# Designing a minibinder for a mavicyanin-like protein

The target is a mavicyanin-like protein from Anacardiaceae.

Target sequence: MAAEYKVGDEPEWTRKVPIDYYQWASGKTFYVGDTLVFQYNTAMHDVMEVTKENFQKCNKENPIAVYRTGSDKIELKRSGLHFFICSTLNHCEVGQKVSFNVDFAPGQPRNPLAEDLKNEKEDEESHAPSESPDAPGPSNGLL

Starting binder sequence: GKSKKYYEDLLQEFLDDLEDEPKFDKNSPKSAEKYLKKFYKKKGLSKEVQKKLKKMFMKLLKSKQ

A model of the two together, with the target as the first chain:
């Protein structure tokens, strides 16, 4: 079953208390179909999905997506690296940012090779290479 | 005048105070003015600084719409 993660757990999405979002993310494995929940006060924060370059620079121009509801449920629909920041003032620069890798869940088809597996179905876990958790996501979400 | 960094730091201090205020309503101009006035008194801000801080805060709130 797909997982749901509240970013930052109990402290939620904030810059007010020293939350290590890098460490928060490193404790999890994210799969396509999982959902993130960003919970925050909408007057002070938002959520922007950004490119790797803009994550590293804390550049809020031309985001991939912007969320502002205060309880944003974001389904992870693609594999690969994802980068999120808060665009408010210097919040990103002081650590209100999170990144992680997303992989396909065990037993989930990943590529055209899955066409052969559609006809059989029981060979799915052979498609889940051990490298599902990518190196950048390991203990460091700030790359 | 004061620097851009001065005003950004001041605004951030105000936002930190607001995060503890569950009764603050970002969609109410009266609520915004209430908490700004408390902050002006707390910091002893000049009228010039108050005016610019309010402008920056209102712009921030609009960007969160």
């Amino acid at each position: 079953m797909a997982a749901e993660y509240k970013v930052g757990d109990e402290p939620e999405w904030t810059r007010k208390v020293p939350i290590d979002y890098y460490q928060w993310a490193s404790g999890k494995t994210f799969y396509v179909g999982d959902t993130l929940v960003f919970q925050y006060n909408t007057a002070m924060h938002d959520v922007m999905e950004v490119t790797k370059e803009n994550f590293q620079k804390c550049n809020k121009e031309n985001p991939i997506a912007v969320y502002r509801t205060g309880s944003d449920k974001i389904e992870l629909k693609r594999s690969g690296l994802h980068f999120f920041i808060c665009s408010t003032l210097n919040h990103c620069e002081v650590g209100q940012k999170v990144s992680f890798n997303v992989d396909f869940a065990p037993g989930q088809p990943r590529n055209p090779l899955a066409e052969d597996l559609k006809n059989e179905k029981e060979d799915e876990e052979s498609h889940a290479p051990s490298e599902s958790p990518d190196a950048p996501g390991p203990s460091n979400g700030l790359l | 005048g004061k620097s851009k960094k001065y005003y950004e730091d001041l605004l951030q201090e105000f936002l930190d105070d607001l995060e503890d205020e569950p009764k603050f309503d970002k969609n109410s101009p009266k609520s915004a003015e209430k908490y700004l006035k408390k902050f002006y008194k707390k910091k002893g801000l000049s009228k010039e600084v108050q005016k610019k801080l309010k402008k920056m805060f209102m712009k921030l709130l609009k960007s969160k719409q």

Every structure and outcome here is a computer prediction, and none is a laboratory measurement.

## 1. K26->Q

With K26->Q in the binder, predicted binding appears essentially unaffected. Lysine at this loop position rests against target T42 and A43. Glutamine keeps that packing and adds hydrogen bonds to T42 and the A43 backbone. The charge seems dispensable, but the new bonds bring no clear benefit, so the starting sequence remains the working design.

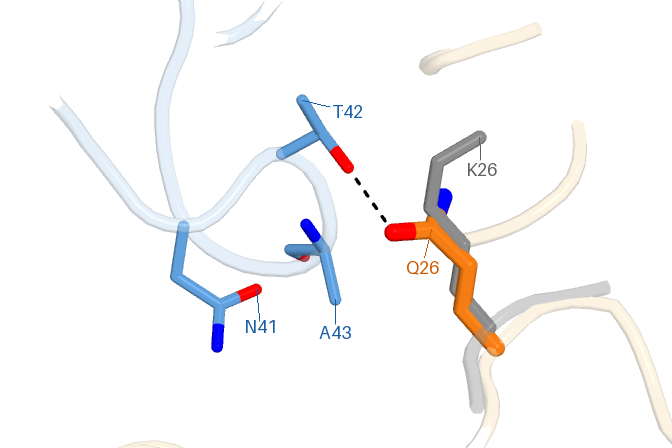
Binder K26->Q beside target N41, T42 and A43, with the old side chain in gray, the new one in orange and the target in blue. Dashes in these pictures mark polar contacts in a single prediction; the description keeps to bonds found in a majority of the models.

## 2. K26->P and L60->F

For K26->P with L60->F, predicted binding is weaker than in the working design. The model cannot place this variant reliably. Proline restricts the loop backbone, while phenylalanine adds bulk in helix 3, where leucine packs against target T88. Either could be responsible, and neither is kept.

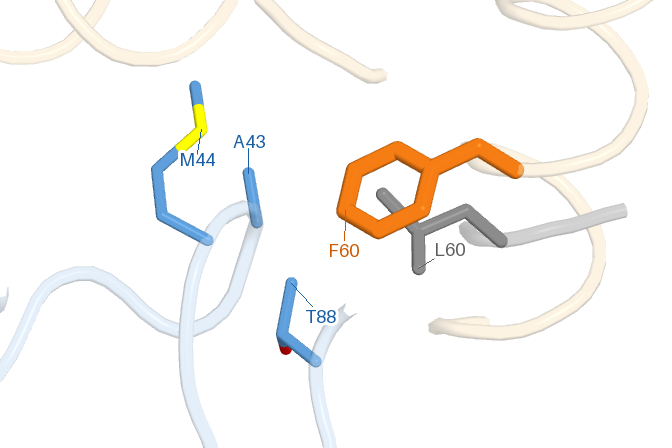
Binder L60->F near target A43, M44 and T88.

## 3. E19->D and K26->L

Together, E19->D and K26->L hurt modelled binding. Binder E19, in helix 1, hydrogen-bonds to target T14 and H45 and packs against K16, M44 and H45. Aspartate, one carbon shorter, loses H45 but holds the rest. Leucine preserves the loop's packing on target T42 and A43. Shorter reach is a plausible cause, though the pair does not isolate it. Both are dropped.

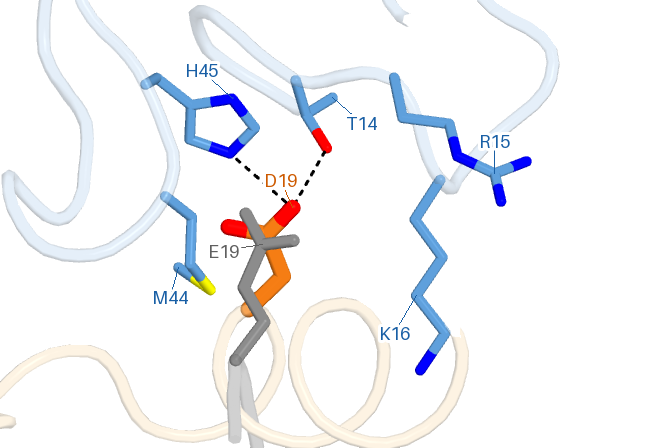
Binder E19->D among target T14, R15, K16, M44 and H45.

## 4. Q12->T and F24->W

The prediction for Q12->T with F24->W is a loss of binding. Binder Q12, in helix 1, lies against target R15 and L89 and hydrogen-bonds to H91; threonine retains only R15. In the loop, tryptophan extends phenylalanine's contact with target A43 to include M44. The pair trades one patch of contact for another and is discarded.

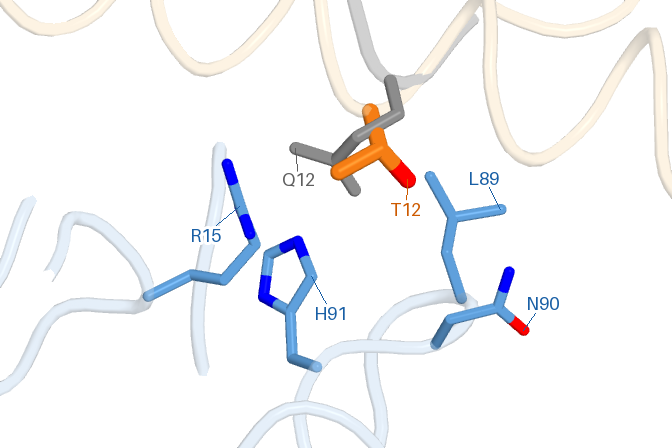
Binder Q12->T near target R15, L89, N90 and H91.

## 5. Q12->R and K26->P

In the presence of Q12->R and K26->P, predicted binding is diminished. Arginine gives up target L89 and H91 to pack against and hydrogen-bond with N90. It also brings a positive charge close to target R15, which may repel it. Proline touches target A43 but loses T42. The working design stands.

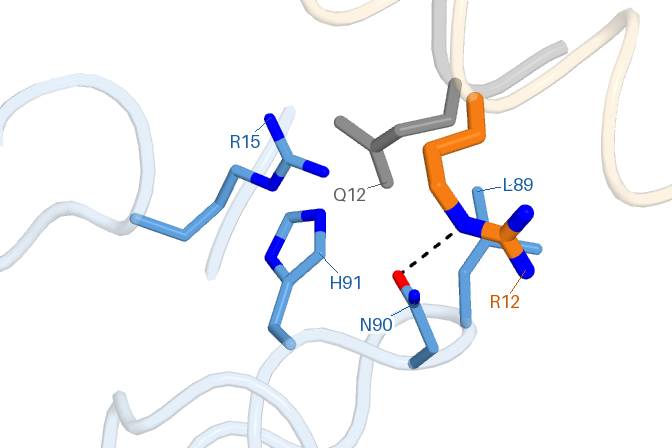
Binder Q12->R with target R15, L89, N90 and H91.

## 6. L15->F and D16->E

For L15->F with D16->E, computed binding is greatly weakened. In helix 1, binder L15 normally packs against target M44, and binder D16 forms a salt bridge with target R15. Both mutations preserve chemical character while enlarging the side chain, which could upset a close fit. No dependable complex emerges to test that idea, and the variant is set aside.

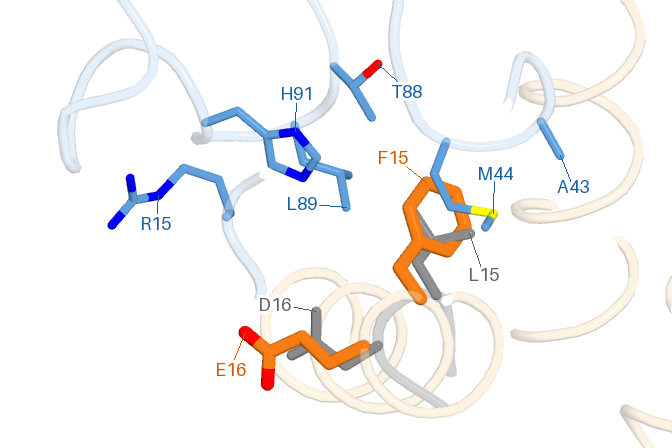
Binder L15->F and D16->E near target R15, M44, T88 and L89.

## 7. E19->D and L60->N

Combining E19->D with L60->N severely hurts predicted binding. The binding arrangement is too uncertain to read new contacts from. Aspartate again shortens the side chain that reaches target H45, and asparagine puts a small polar group where leucine meets target T88. Their effects cannot be separated, and neither is retained.

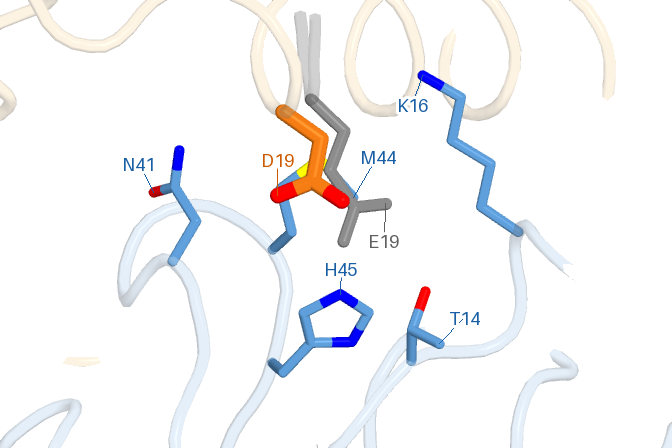
Binder E19->D near target T14, K16, M44 and H45.

## 8. L15->F

For L15->F alone, the computed result is a loss of binding. The ring keeps leucine's contact with target M44 and spreads onto T88 and L89, while binder L60 also gains L89. These extra contacts do not explain the decline; perhaps the ring fits awkwardly. Leucine stays. The drop is smaller than in variant 6, suggesting that D16->E adds to the damage there.

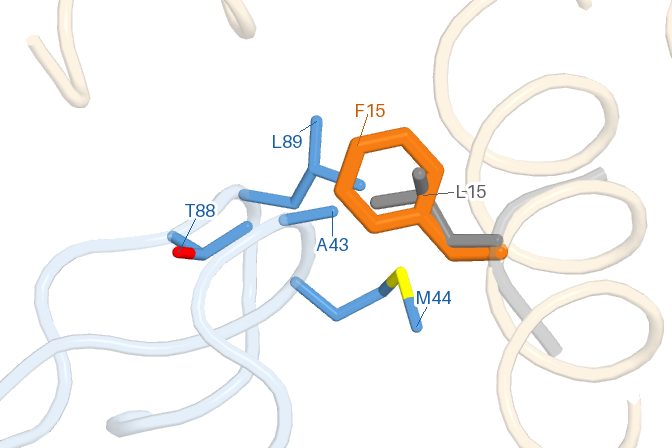
Binder L15->F beside target A43, M44, T88 and L89.

## 9. E19->A and F24->M

With E19->A and F24->M, predicted binding falls sharply. The model finds no convincing placement for the binder. Alanine cannot make glutamate's side-chain hydrogen bonds to target T14 and H45, and methionine replaces the ring against target A43 with a flexible chain. Both changes could contribute, and both are rejected.

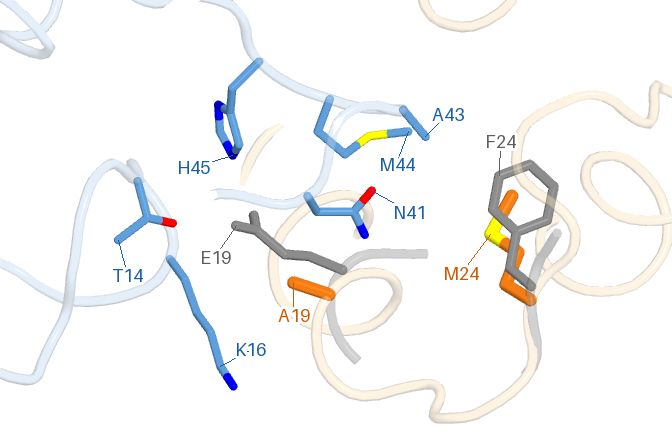
Binder E19->A and F24->M near target T14, A43, M44 and H45.

## 10. K64->I

For K64->I, modelled binding is far weaker than in the working design. Binder K64, at the end of helix 3, packs against target H45 and D46, forms a salt bridge with D46 and hydrogen-bonds to T88. Isoleucine offers neither charge nor a side-chain donor, and the complex becomes uncertain. This polar patch probably needs lysine's long, charged arm, so K64 stays.

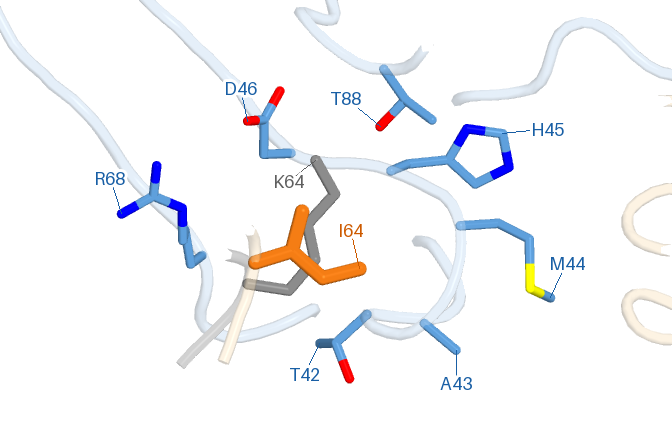
Binder K64->I near target H45, D46, R68 and T88.

## 11. Q12->Y and L60->H

The pair Q12->Y and L60->H neither helps nor hurts predicted binding appreciably. Tyrosine covers target R15, L89, N90 and H91, hydrogen-bonding to R15 instead of H91. Histidine exchanges packing on target T88 for a hydrogen bond to the A43 backbone. Binder D20 also gains packing on target K16, and binder K64 a hydrogen bond to target S87. The mutations may be neutral or may offset each other. The working design is unchanged.

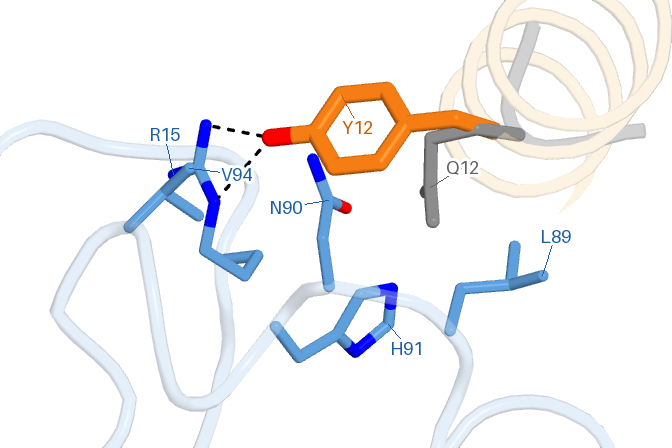
Binder Q12->Y alongside target R15, L89, N90 and H91.

## 12. E19->N

The predicted effect of E19->N is a large loss of binding. Asparagine is polar, but shorter than glutamate and uncharged, and the binder no longer has a well-defined position. This single mutation shows that position 19 is sensitive. Together with the aspartate and alanine variants, it suggests that bridging target T14 and H45 takes glutamate's length, and perhaps its charge. E19 remains.

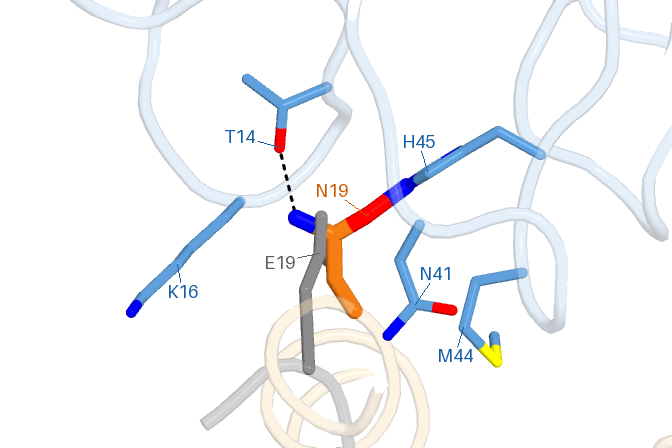
Binder E19->N beside target T14, K16, M44 and H45.

## 13. K26->P

With K26->P alone, predicted binding is about the same. Proline keeps target A43 and gives up T42 at little apparent cost, and the mutation is not adopted. Its neutrality points to L60->F in variant 2 and Q12->R in variant 5 as the likelier causes of those losses.

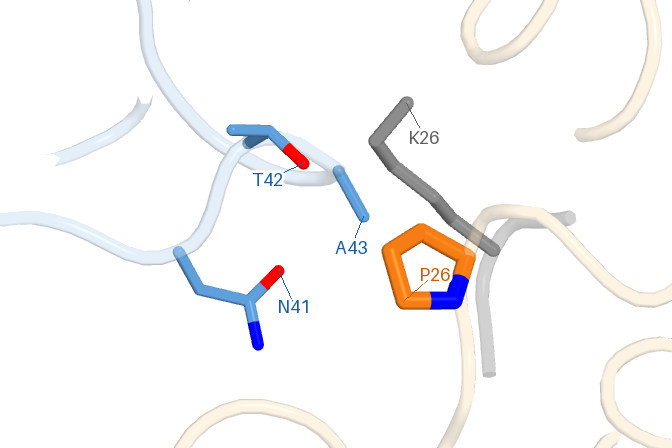
Binder K26->P next to target N41, T42 and A43.

## 14. L60->H

For L60->H alone, predicted binding improves on the working design. Histidine preserves leucine's packing against target T88 and adds a hydrogen bond to the A43 backbone, although binder L61 loses contact with A43. A compact ring that both packs and hydrogen-bonds seems to suit this spot. In variant 11, where histidine lacks the T88 contact, tyrosine at position 12 may mask the benefit. H60 enters the working design.

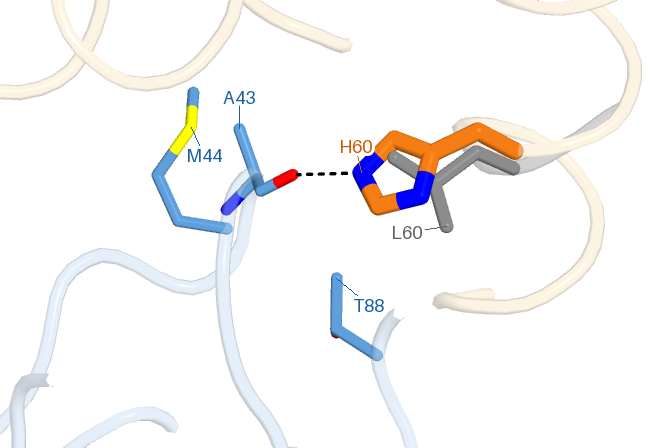
Binder L60->H near target A43, M44 and T88.

## 15. Q12->V and A32->V

Added to the H60 design, Q12->V and A32->V help modelled binding. Valine 12 keeps only target L89, relinquishing R15 and H91. Position 32, in helix 2, has no stable target contact before or after. Binder L61 regains target A43, while binder E19 stops packing against target K16.

Valine's nonpolar surface may suit L89, which the similarly sized threonine misses in variant 4. Position 32 could also act through the binder's own fold, so neither mutation earns sole credit. Both join the working design.

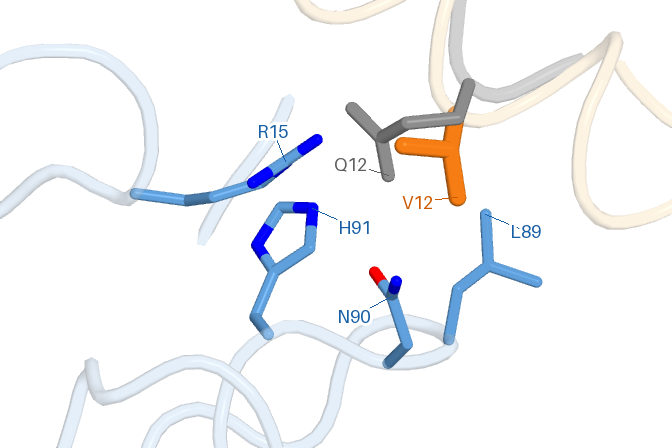
Binder Q12->V near target R15, L89, N90 and H91.

## 16. D16->E and K64->Q

The prediction for D16->E with K64->Q is a steep loss of binding, with no trustworthy complex. In the working design, binder D16 pairs with target R15 and makes a backbone hydrogen bond with K16. Binder K64 pairs with target D46 and hydrogen-bonds to S87 and T88. Glutamine cannot form that salt bridge, and glutamate may misalign the one to R15. Blame cannot be divided, and both are dropped.

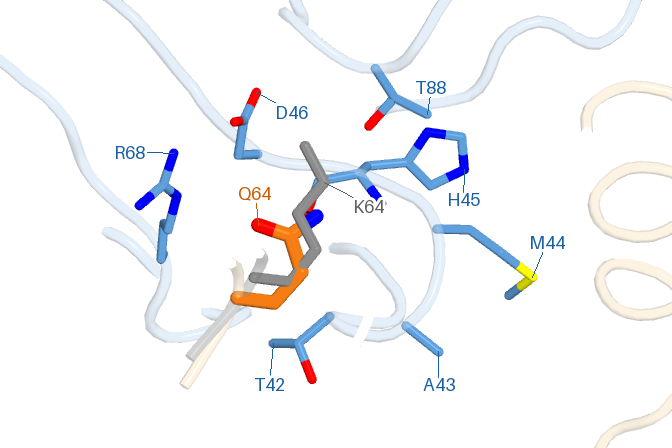
Binder K64->Q near target H45, D46, R68 and T88.

## 17. K26->F and Q65->R

In the presence of K26->F and Q65->R, predicted binding is greatly diminished. Phenylalanine keeps target A43 but loses the hydrogen bond that lysine now makes to T42. The binder's terminal Q65 only grazes target R68, and arginine makes no lasting contact.

Binder F24 gains target M44, but D16 loses its backbone bond with target K16, H60 leaves target T88, and L61 leaves target A43. A broader shift of the interface may matter more than T42, whose loss is tolerated in variant 13. Neither mutation is kept.

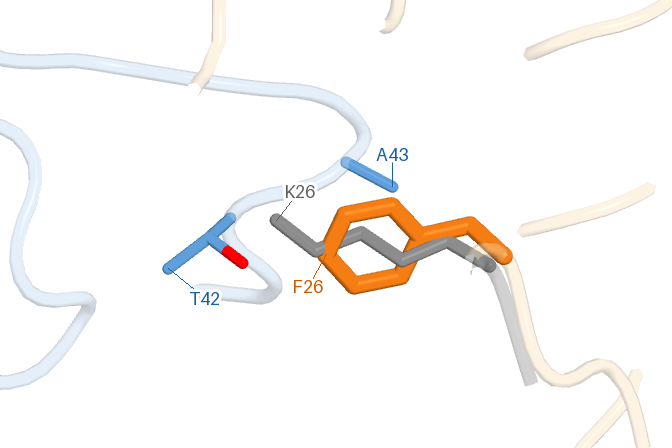
Binder K26->F beside target T42 and A43.

## 18. D16->W and K26->T

Together, D16->W and K26->T badly hurt computed binding. Tryptophan merely packs against target K16, forfeiting the backbone hydrogen bond there and the salt bridge to R15. Threonine keeps target A43 without bonding to T42. Binder F24 again gains target M44, and L61 loses target A43. The missing charge pair is a plausible cause, though not an isolated one. The working design stands.

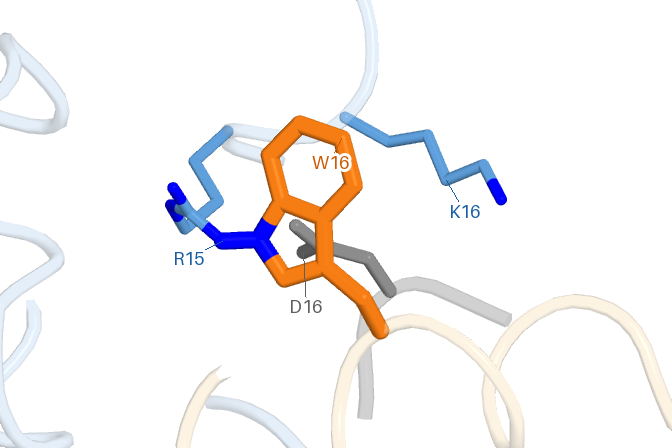
Binder D16->W next to target R15 and K16.

## What the predictions favor

The best design carries Q12->V, A32->V and L60->H. It is predicted to bind far better than the starting sequence, with a confidently modelled interface.

Final binder sequence: GKSKKYYEDLLVEFLDDLEDEPKFDKNSPKSVEKYLKKFYKKKGLSKEVQKKLKKMFMKHLKSKQ

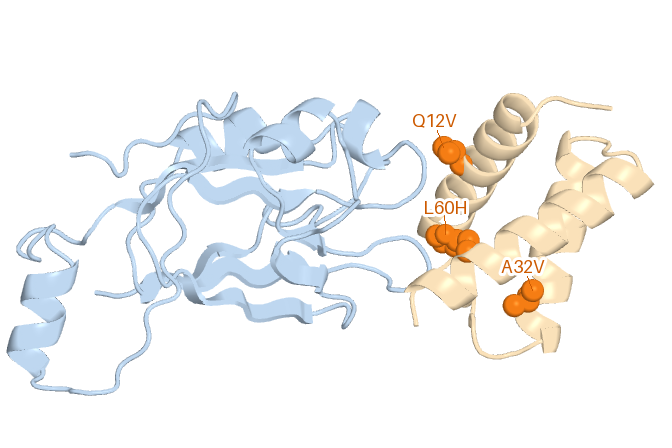
The whole final complex, with the target in pale blue, the binder in pale orange and the side chains that differ from the start as orange spheres.

The predictions favor modest nonpolar side chains along helix 1: binder L11 and V12 against target L89, and L15 and L18 against target M44. Beside them, acidic residues meet a basic, polar loop, with binder D16 pairing with target R15, D20 with target K16, and E19 bridging target T14 and H45. Of these acids, E19 has the clearest support; D16 is only changed in pairs, and D20 is never mutated.

In helix 3, the model favors a long, positive side chain at binder position 64 for target D46, S87 and T88. At position 60 it favors histidine, which packs against target T88 and hydrogen-bonds to the A43 backbone. Binder position 26 tolerates glutamine or proline in the starting design, although its other replacements appear only in losing pairs.

The changes to avoid are shortening E19, removing the charge at 16 or 64, enlarging L15 to phenylalanine, and placing arginine at 12 beside target R15. Well-matched size and charge appear to matter more here than simply touching more of the target.